# Shaping a helical minibinder against a Sulfurimonas cytochrome c

A phenylalanine juts from a helix of the target, offering a broad, nonpolar ring on a face that also carries positive charges. What should a binder place around it?

The target is cytochrome c from Sulfurimonas, possibly a single domain of it: MKKIILISVLLTISSSAYAKKIHYFSGQKEYLQQCRVCHGGSSVFVVNYTMKQWEDFMVNNGKDIGLRHINSNQYKAIQAEKKLKPYFETERYQKRLPYMNVFLKRFAKDSTNSPLKK

The starting minibinder has 66 residues, with two helices joined by a loop: SEEEEEEREELREEYEELLEIKVDIKKFLKQFREEGVPDNDPDIVMLKKGLNEVTGMLEELEEKLA

In silico complex, binder last:
């Protein structure tokens, strides 16, 4: 005979904690200024990946993907031409990453707000 | 109360940030138009959607700050 186990679910949280209000445009602005030159339109490139894939690309607070860019010949050529510190080595990259993450996931293939959805 | 005044000040900061975002969206739309980017470019479409969203958020904050 089986005992009836009452699993009490701790669902006393009826209020969603008010999340930080990051509008996706702040990340879109960063993309348009820093990424579009190489990757093309955000609604063409970003939509090719799921939210999960974007999270995976940005592991370690974007350090891995940042280093991949720094070490690429194409990015090096652009930075040498402009004689500027590479974006992915700057404090701006790390500061703007939370905004970028919101934008990338918002525009991802499987987002309810994806540009692929009318 | 001091807590209510802090919350109201946070709302004002959000409002000012959204105003700046609205200005920036309009600047990008103007830049793309001047570069000859067609209106059906996906980035332009999404900038226009973002402009509408920010405008609605500003209206909402105006009601809260009234």
């Amino acid at each position: 005979m089986k005992k009836i186990i009452l699993i009490s679910v701790l669902l006393t949280i009826s209020s969603s904690a008010y999340a930080k209000k990051i509008h996706y445009f702040s990340g879109q602005k960063e993309y348009l200024q820093q990424c579009r030159v190489c990757h093309g339109g955000s609604s063409v490139f970003v939509v090719n990946y799921t939210m999960k894939q974007w999270e995976d690309f940005m592991v370690n607070n974007g350090k891995d993907i940042g280093l991949r860019h720094i070490n690429s010949n194409q990015y090096k050529a652009i930075q040498a031409e402009k004689k500027l510190k590479p974006y992915f080595e700057t404090e701006r990259y790390q500061k703007r990453l939370p905004y970028m993450n919101v934008f990338l996931k918002r525009f991802a293939k499987d987002s309810t707000n994806s540009p692929l959805k009318k | 109360s001091e807590e209510e005044e802090e919350e109201r000040e946070e709302l004002r900061e959000e409002y000012e940030e959204l105003l700046e975002i609205k200005v920036d969206i309009k600047k990008f739309l103007k830049q793309f138009r001047e570069e000859g980017v067609p209106d059906n470019d996906p980035d332009i479409v999404m900038l226009k959607k973002g402009l509408n969203e920010v405008t609605g958020m500003l209206e909402e904050l105006e009601e809260k700050l009234a």

All structures and binding outcomes here come from computation, and none has been measured. Each round makes one or more substitutions in the reference, meaning the best design so far.

## The helical face around target Phe25 and Leu32

What does an added hydroxyl do in F28Y, where binder Phe28 lies against target Phe25, Lys29, Leu32 and Gln33? Predicted binding is essentially unchanged, and the reference stays. The tyrosine keeps only Phe25 and Leu32, which suggests that the other contacts are dispensable or compensated for.

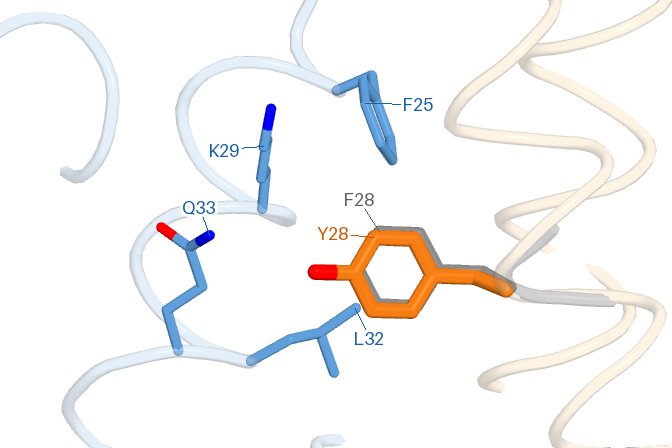
F28Y, with the old side chain in gray, the new one in orange, and target Phe25, Lys29, Leu32 and Gln33 in blue. The close-ups each come from a single predicted structure, whose polar contacts are dashed; a bond that most other predictions lack is treated as absent in the text.

Binder Glu53 forms a salt bridge with target Arg106, so what follows when E53Y trades its charge for a ring? The variant underperforms in silico and cannot be placed reliably on the target. Losing the charge pair is a plausible cause.

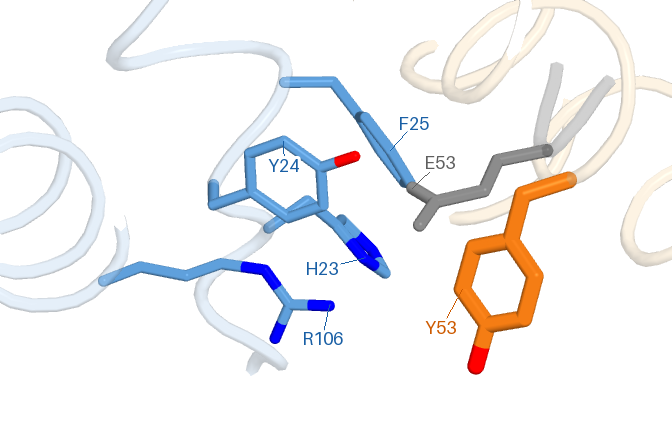
E53Y beside target His23, Tyr24, Phe25 and Arg106.

How does D24L fare, given that binder Asp24 both touches target Phe25 and pairs with Lys29? It is predicted to impair binding. No dependable arrangement emerges; leucine might suit the ring, but it offers the lysine no opposite charge.

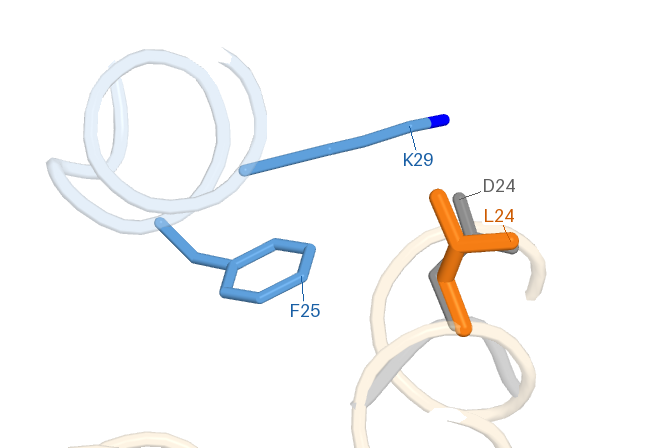
D24L overlaid on the reference pose, with target Phe25 and Lys29.

What happens when L47H puts histidine where binder Leu47 nestles among target Phe25, Gln28 and Leu32? The design underperforms badly in silico, and its position becomes uncertain. A polar ring probably fits poorly between the two hydrophobic target side chains.

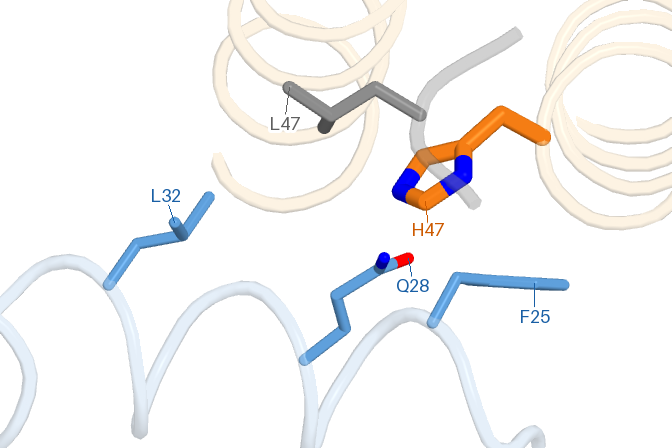
L47H among target Phe25, Gln28 and Leu32.

## The binder's loop and second helix

What if D43S, L47E and E53M arrive together? Binder Asp43 touches target Leu32, pairs with Arg36 and hydrogen-bonds to the backbone and side chain of Ser42. Binder Leu47 meets target Phe25, Gln28 and Leu32, while Glu53 pairs with target Arg106.

The combination is predicted to impair binding severely and yields no trustworthy complex. Removing salt bridges and putting a charge into a greasy patch could both contribute, but their effects cannot be separated.

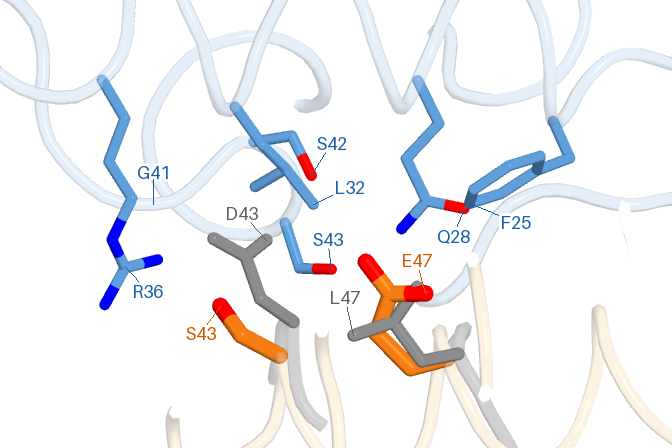
D43S and L47E on the reference pose, near target Phe25, Gln28, Leu32, Arg36 and Ser42.

And D43F alone, which sets a ring where the aspartate meets target Leu32, Arg36 and Ser42? It underperforms by a wide margin in silico, with no settled placement. Phenylalanine supplies neither the charge nor the side-chain hydrogen bonds, and its bulk may crowd the site.

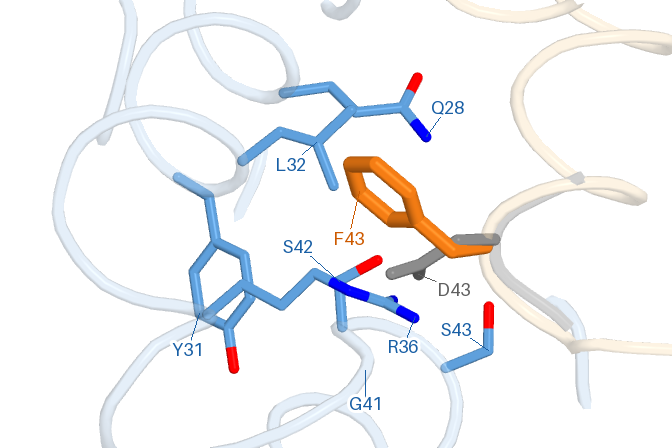
D43F superimposed on the reference pose, facing target Leu32, Arg36, Gly41 and Ser42.

Binder Met46 rests against target Phe107 and Pro115; what does the more polar side chain of M46Q do there? It is predicted to improve binding, and this design becomes the reference. Glutamine keeps both partners, while binder Ile21 gains target His23 and binder Pro42 moves from target Ser43 to Val44. An amide of similar length may suit a partly exposed position, though the contacts offer no clear explanation.

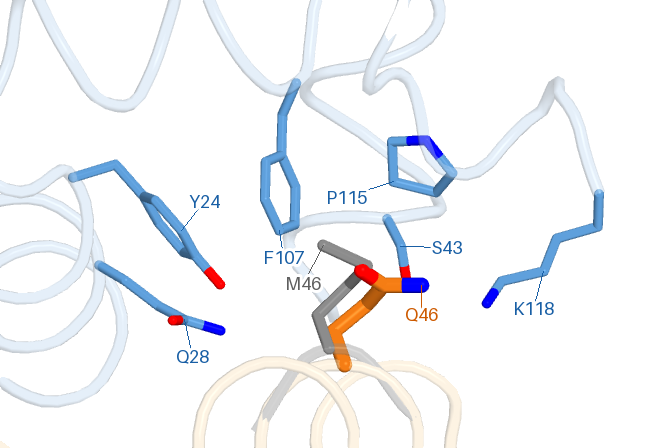
M46Q with target Tyr24, Gln28, Phe107 and Pro115.

In the binder's loop, Asp41 pairs with target Arg36. What comes of D41E, the same charge on a longer arm? The variant underperforms the reference in silico. Glutamate hydrogen-bonds to target Ser43 instead, and the binder shifts, taking its Asp24 and Ile25 off target Phe25. Binder Glu35 picks up the arginine, so the cost seems to lie in geometry more than charge.

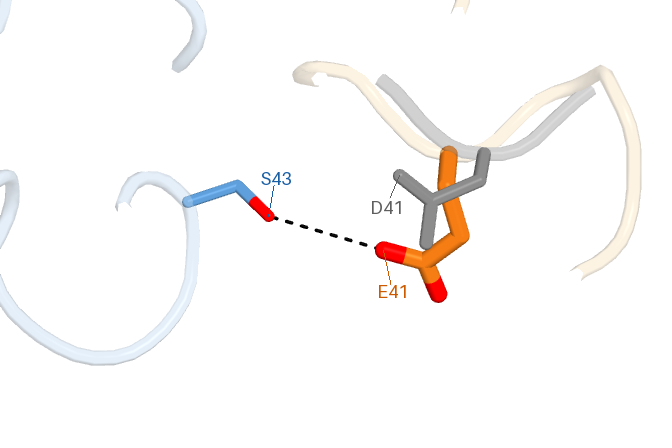
D41E near target Ser43, with the old binder overlaid on the new pose.

## Along the binder's first helix

What should we expect from E6S, when binder Glu6 has no lasting contact with the target? Predicted binding holds level, and the substitution is not kept. Serine makes no regular contact either, as fits a position away from the interface.

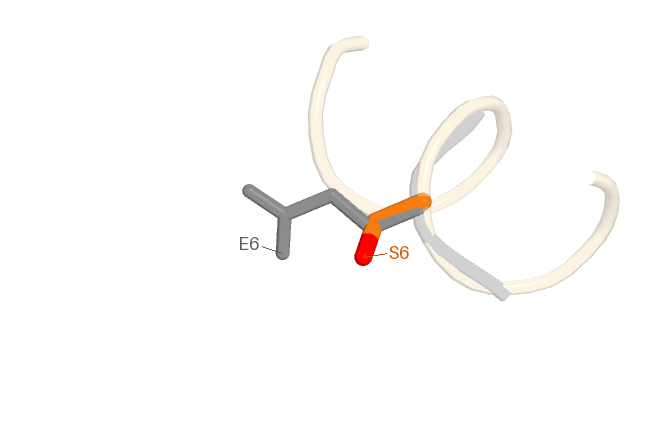
E6S with the old binder on the new pose and no target residue near enough to draw.

Binder Ile21 touches target His23 and Phe25, so how does moving its branch point with I21L play out? The swap is predicted to impair binding. Leucine meets target Phe25 and Lys29 in a shifted pose, where binder Asp24 and Phe28 leave that ring and Asp41 loses target Arg36. Shape apparently matters here as well as hydrophobicity.

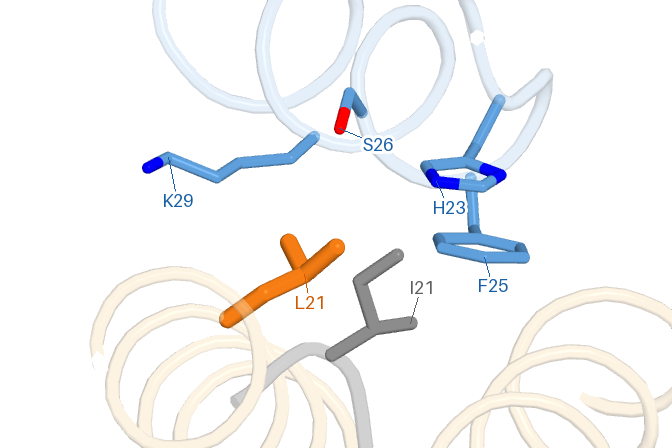
I21L next to target His23, Phe25, Ser26 and Lys29.

What does F32Q bring, where the ring of binder Phe32 lies over target Leu32 and Arg36? In silico, it underperforms. Glutamine hydrogen-bonds to the arginine but gives up the leucine, and that bond probably cannot repay the lost packing.

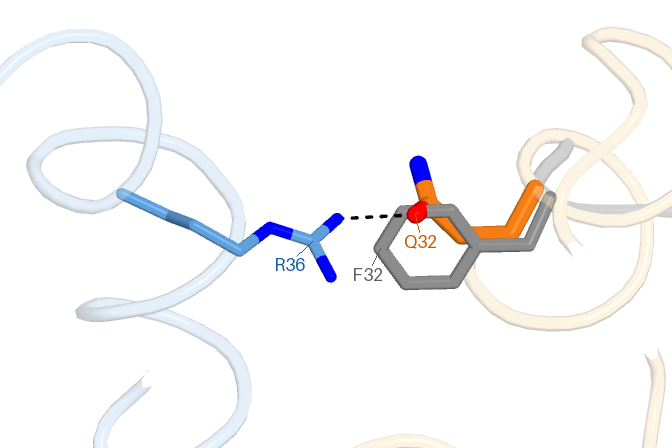
F32Q beside target Arg36, with the old binder fitted to the new pose.

How do I25Y, F28W and L47T act together? All three original binder residues touch target Phe25; Phe28 also reaches target Lys29, Leu32 and Gln33, and Leu47 shares Leu32. The trio is predicted to impair binding. The pose moves, the tyrosine and threonine hydrogen-bond to target Gln28, and the tryptophan retains Leu32 and Gln33. Disturbed packing around target Phe25 may outweigh the new bonds, though no single substitution can be blamed.

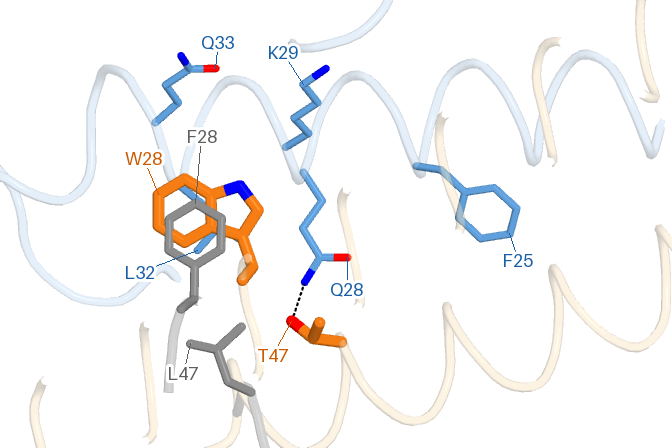
F28W and L47T among target Phe25, Gln28, Lys29, Leu32 and Gln33.

What about E10Q, F32Y and D43P? Binder Glu10 only grazes target Tyr18, Phe32 covers target Leu32 and Arg36, and Asp43 engages target Leu32, Arg36, Gly41 and Ser42. This design underperforms heavily in silico, leaving no credible pose. Proline removes the aspartate's polar bonds and constrains the backbone, making it a likely suspect, although this round does not isolate it.

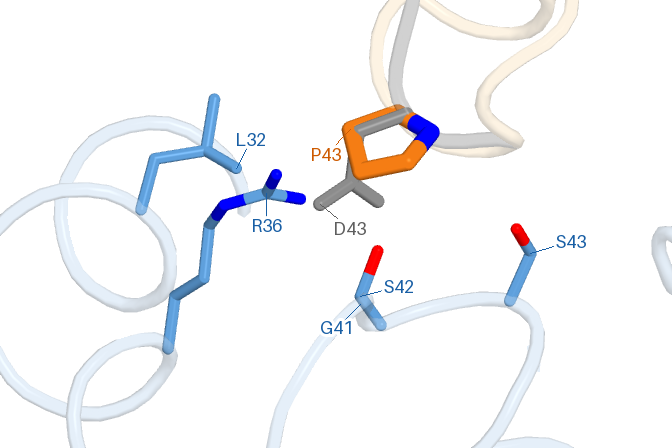
D43P laid over the reference pose, with target Leu32, Arg36, Gly41, Ser42 and Ser43.

## The patch around target Tyr18 and Ile22

Binder Glu14 makes a salt bridge with target Lys21; what happens when E14D shortens it? The variant outperforms in silico, so E14D joins M46Q in the reference. Aspartate lies against target Tyr18 and Ile22, and the binder shifts, bringing its Leu11 to that tyrosine and its Glu17 and Leu18 to the isoleucine. This added packing plausibly outweighs the lost bridge and some lost contact with target His23 and Phe25.

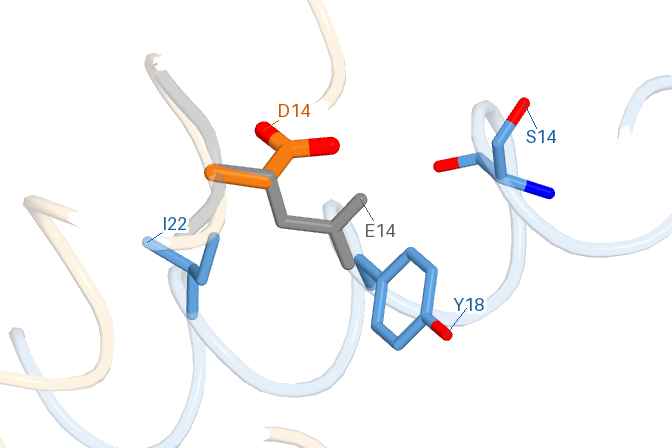
E14D with target Ser14, Tyr18 and Ile22, the old binder overlaid on the new pose.

With binder Ile21 now against target Ile22 and Phe25, what does a charge do in I21E? It is predicted to impair binding. Glutamate touches target Phe25, hydrogen-bonds to Ser26 and pairs with Lys29, but the binder moves and sheds some of its new contacts with target Tyr18 and Ile22. Attractive local bonds seem to come at the expense of packing farther along the helix.

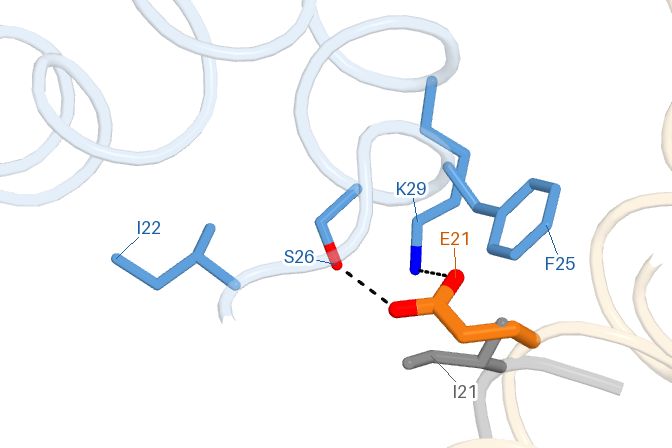
I21E surrounded by target Ile22, Phe25, Ser26 and Lys29.

## The stretch from target Lys29 to Ser42

What if F32V replaces the binder's ring on target Leu32 and Arg36 with a small hydrophobic group? The variant underperforms sharply in silico. Valine holds no consistent contact with the target and is probably too short. Together with the glutamine result, this suggests that the position needs both reach and a broad nonpolar surface.

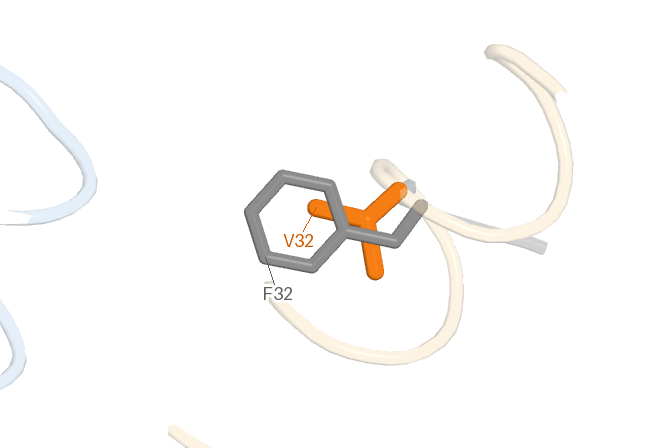
F32V with the old binder on the new pose and no target residue within drawing range.

How do E17A, F28L and E34A fare as a set? Binder Glu17 touches target Ile22, Phe28 meets target Lys29, Leu32 and Gln33, and Glu34 has no regular partner. The set is predicted to improve binding, and all three enter the reference.

Binder Ala17 keeps the isoleucine, Leu28 keeps only the lysine, and Ala34 stays clear of the target. Alanine may stabilize the helix and ease repulsion among its many glutamates, but the contacts do not explain the gain, and the credit belongs to the group.

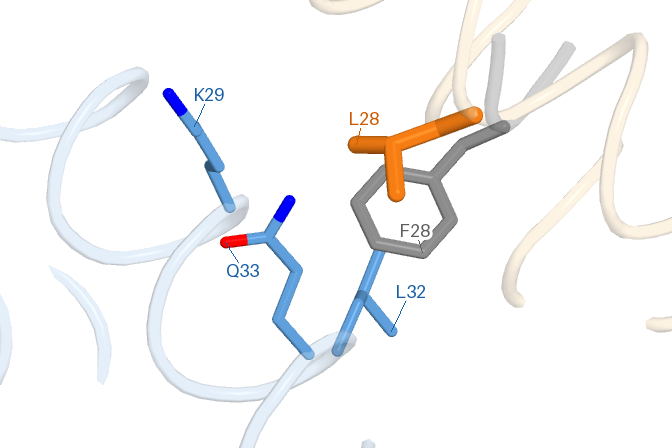
F28L alongside target Lys29, Leu32 and Gln33.

What does D43L do, putting a similarly branched but nonpolar side chain where binder Asp43 meets target Leu32, Arg36, Gly41 and Ser42? It is predicted to impair binding greatly, and no reliable complex forms. Since leucine fares poorly just as phenylalanine does, the missing carboxylate is a likelier cause than ring bulk alone.

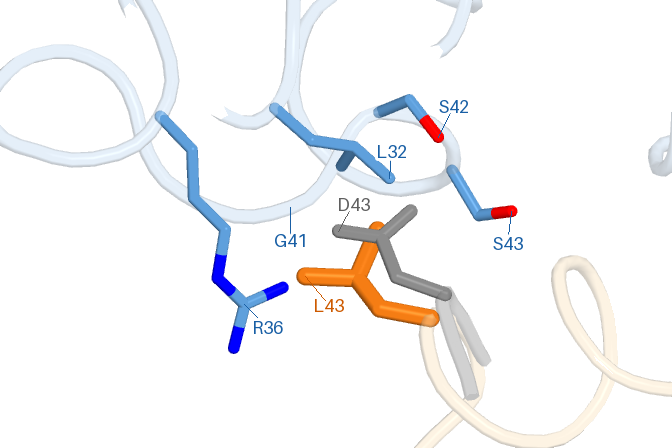
D43L on the reference pose, beside target Leu32, Arg36, Gly41, Ser42 and Ser43.

## The whole interface

The best design carries E14D, E17A, F28L, E34A and M46Q. It far outperforms the starting design in silico, and its interface is modelled with confidence.

Its sequence is: SEEEEEEREELREDYEALLEIKVDIKKLLKQFRAEGVPDNDPDIVQLKKGLNEVTGMLEELEEKLA

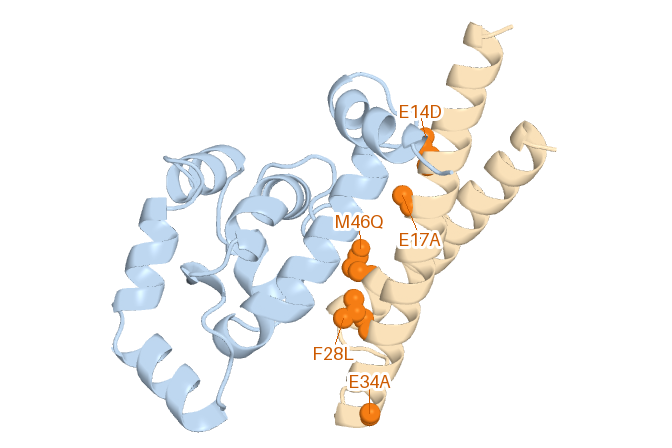
The final complex, with the target pale blue, the binder pale orange, and side chains that differ from the start as orange spheres.

What, then, does this target want? Near target Arg36 and Ser42, the predictions favor aspartate at binder position 43, where it pairs with the arginine and hydrogen-bonds to the serine. Every variant lacking it underperforms severely in silico. They also favor the short aspartate at binder position 41 and phenylalanine at 32, spanning target Leu32 and Arg36.

In the middle, the predictions favor binder Ile21 against target Ile22 and Phe25, and binder Leu47 against target Gln28 and Leu32. Acids suit binder positions 24 and 53, which in the final model pair with target Lys29 and Lys21, respectively. At the edges, glutamine is preferred at binder position 46, beside target Phe107, and aspartate at 14, where it touches target Tyr18 and Ile22 and hydrogen-bonds to Ser16. Binder position 28 appears more forgiving.

The predictions argue against replacing the acids at 24, 43 and 53 with hydrophobic side chains, making 21 or 47 polar, or shrinking 32. Even conservative substitutions deserve care, because one methylene or a moved branch can reposition the whole modelled binder.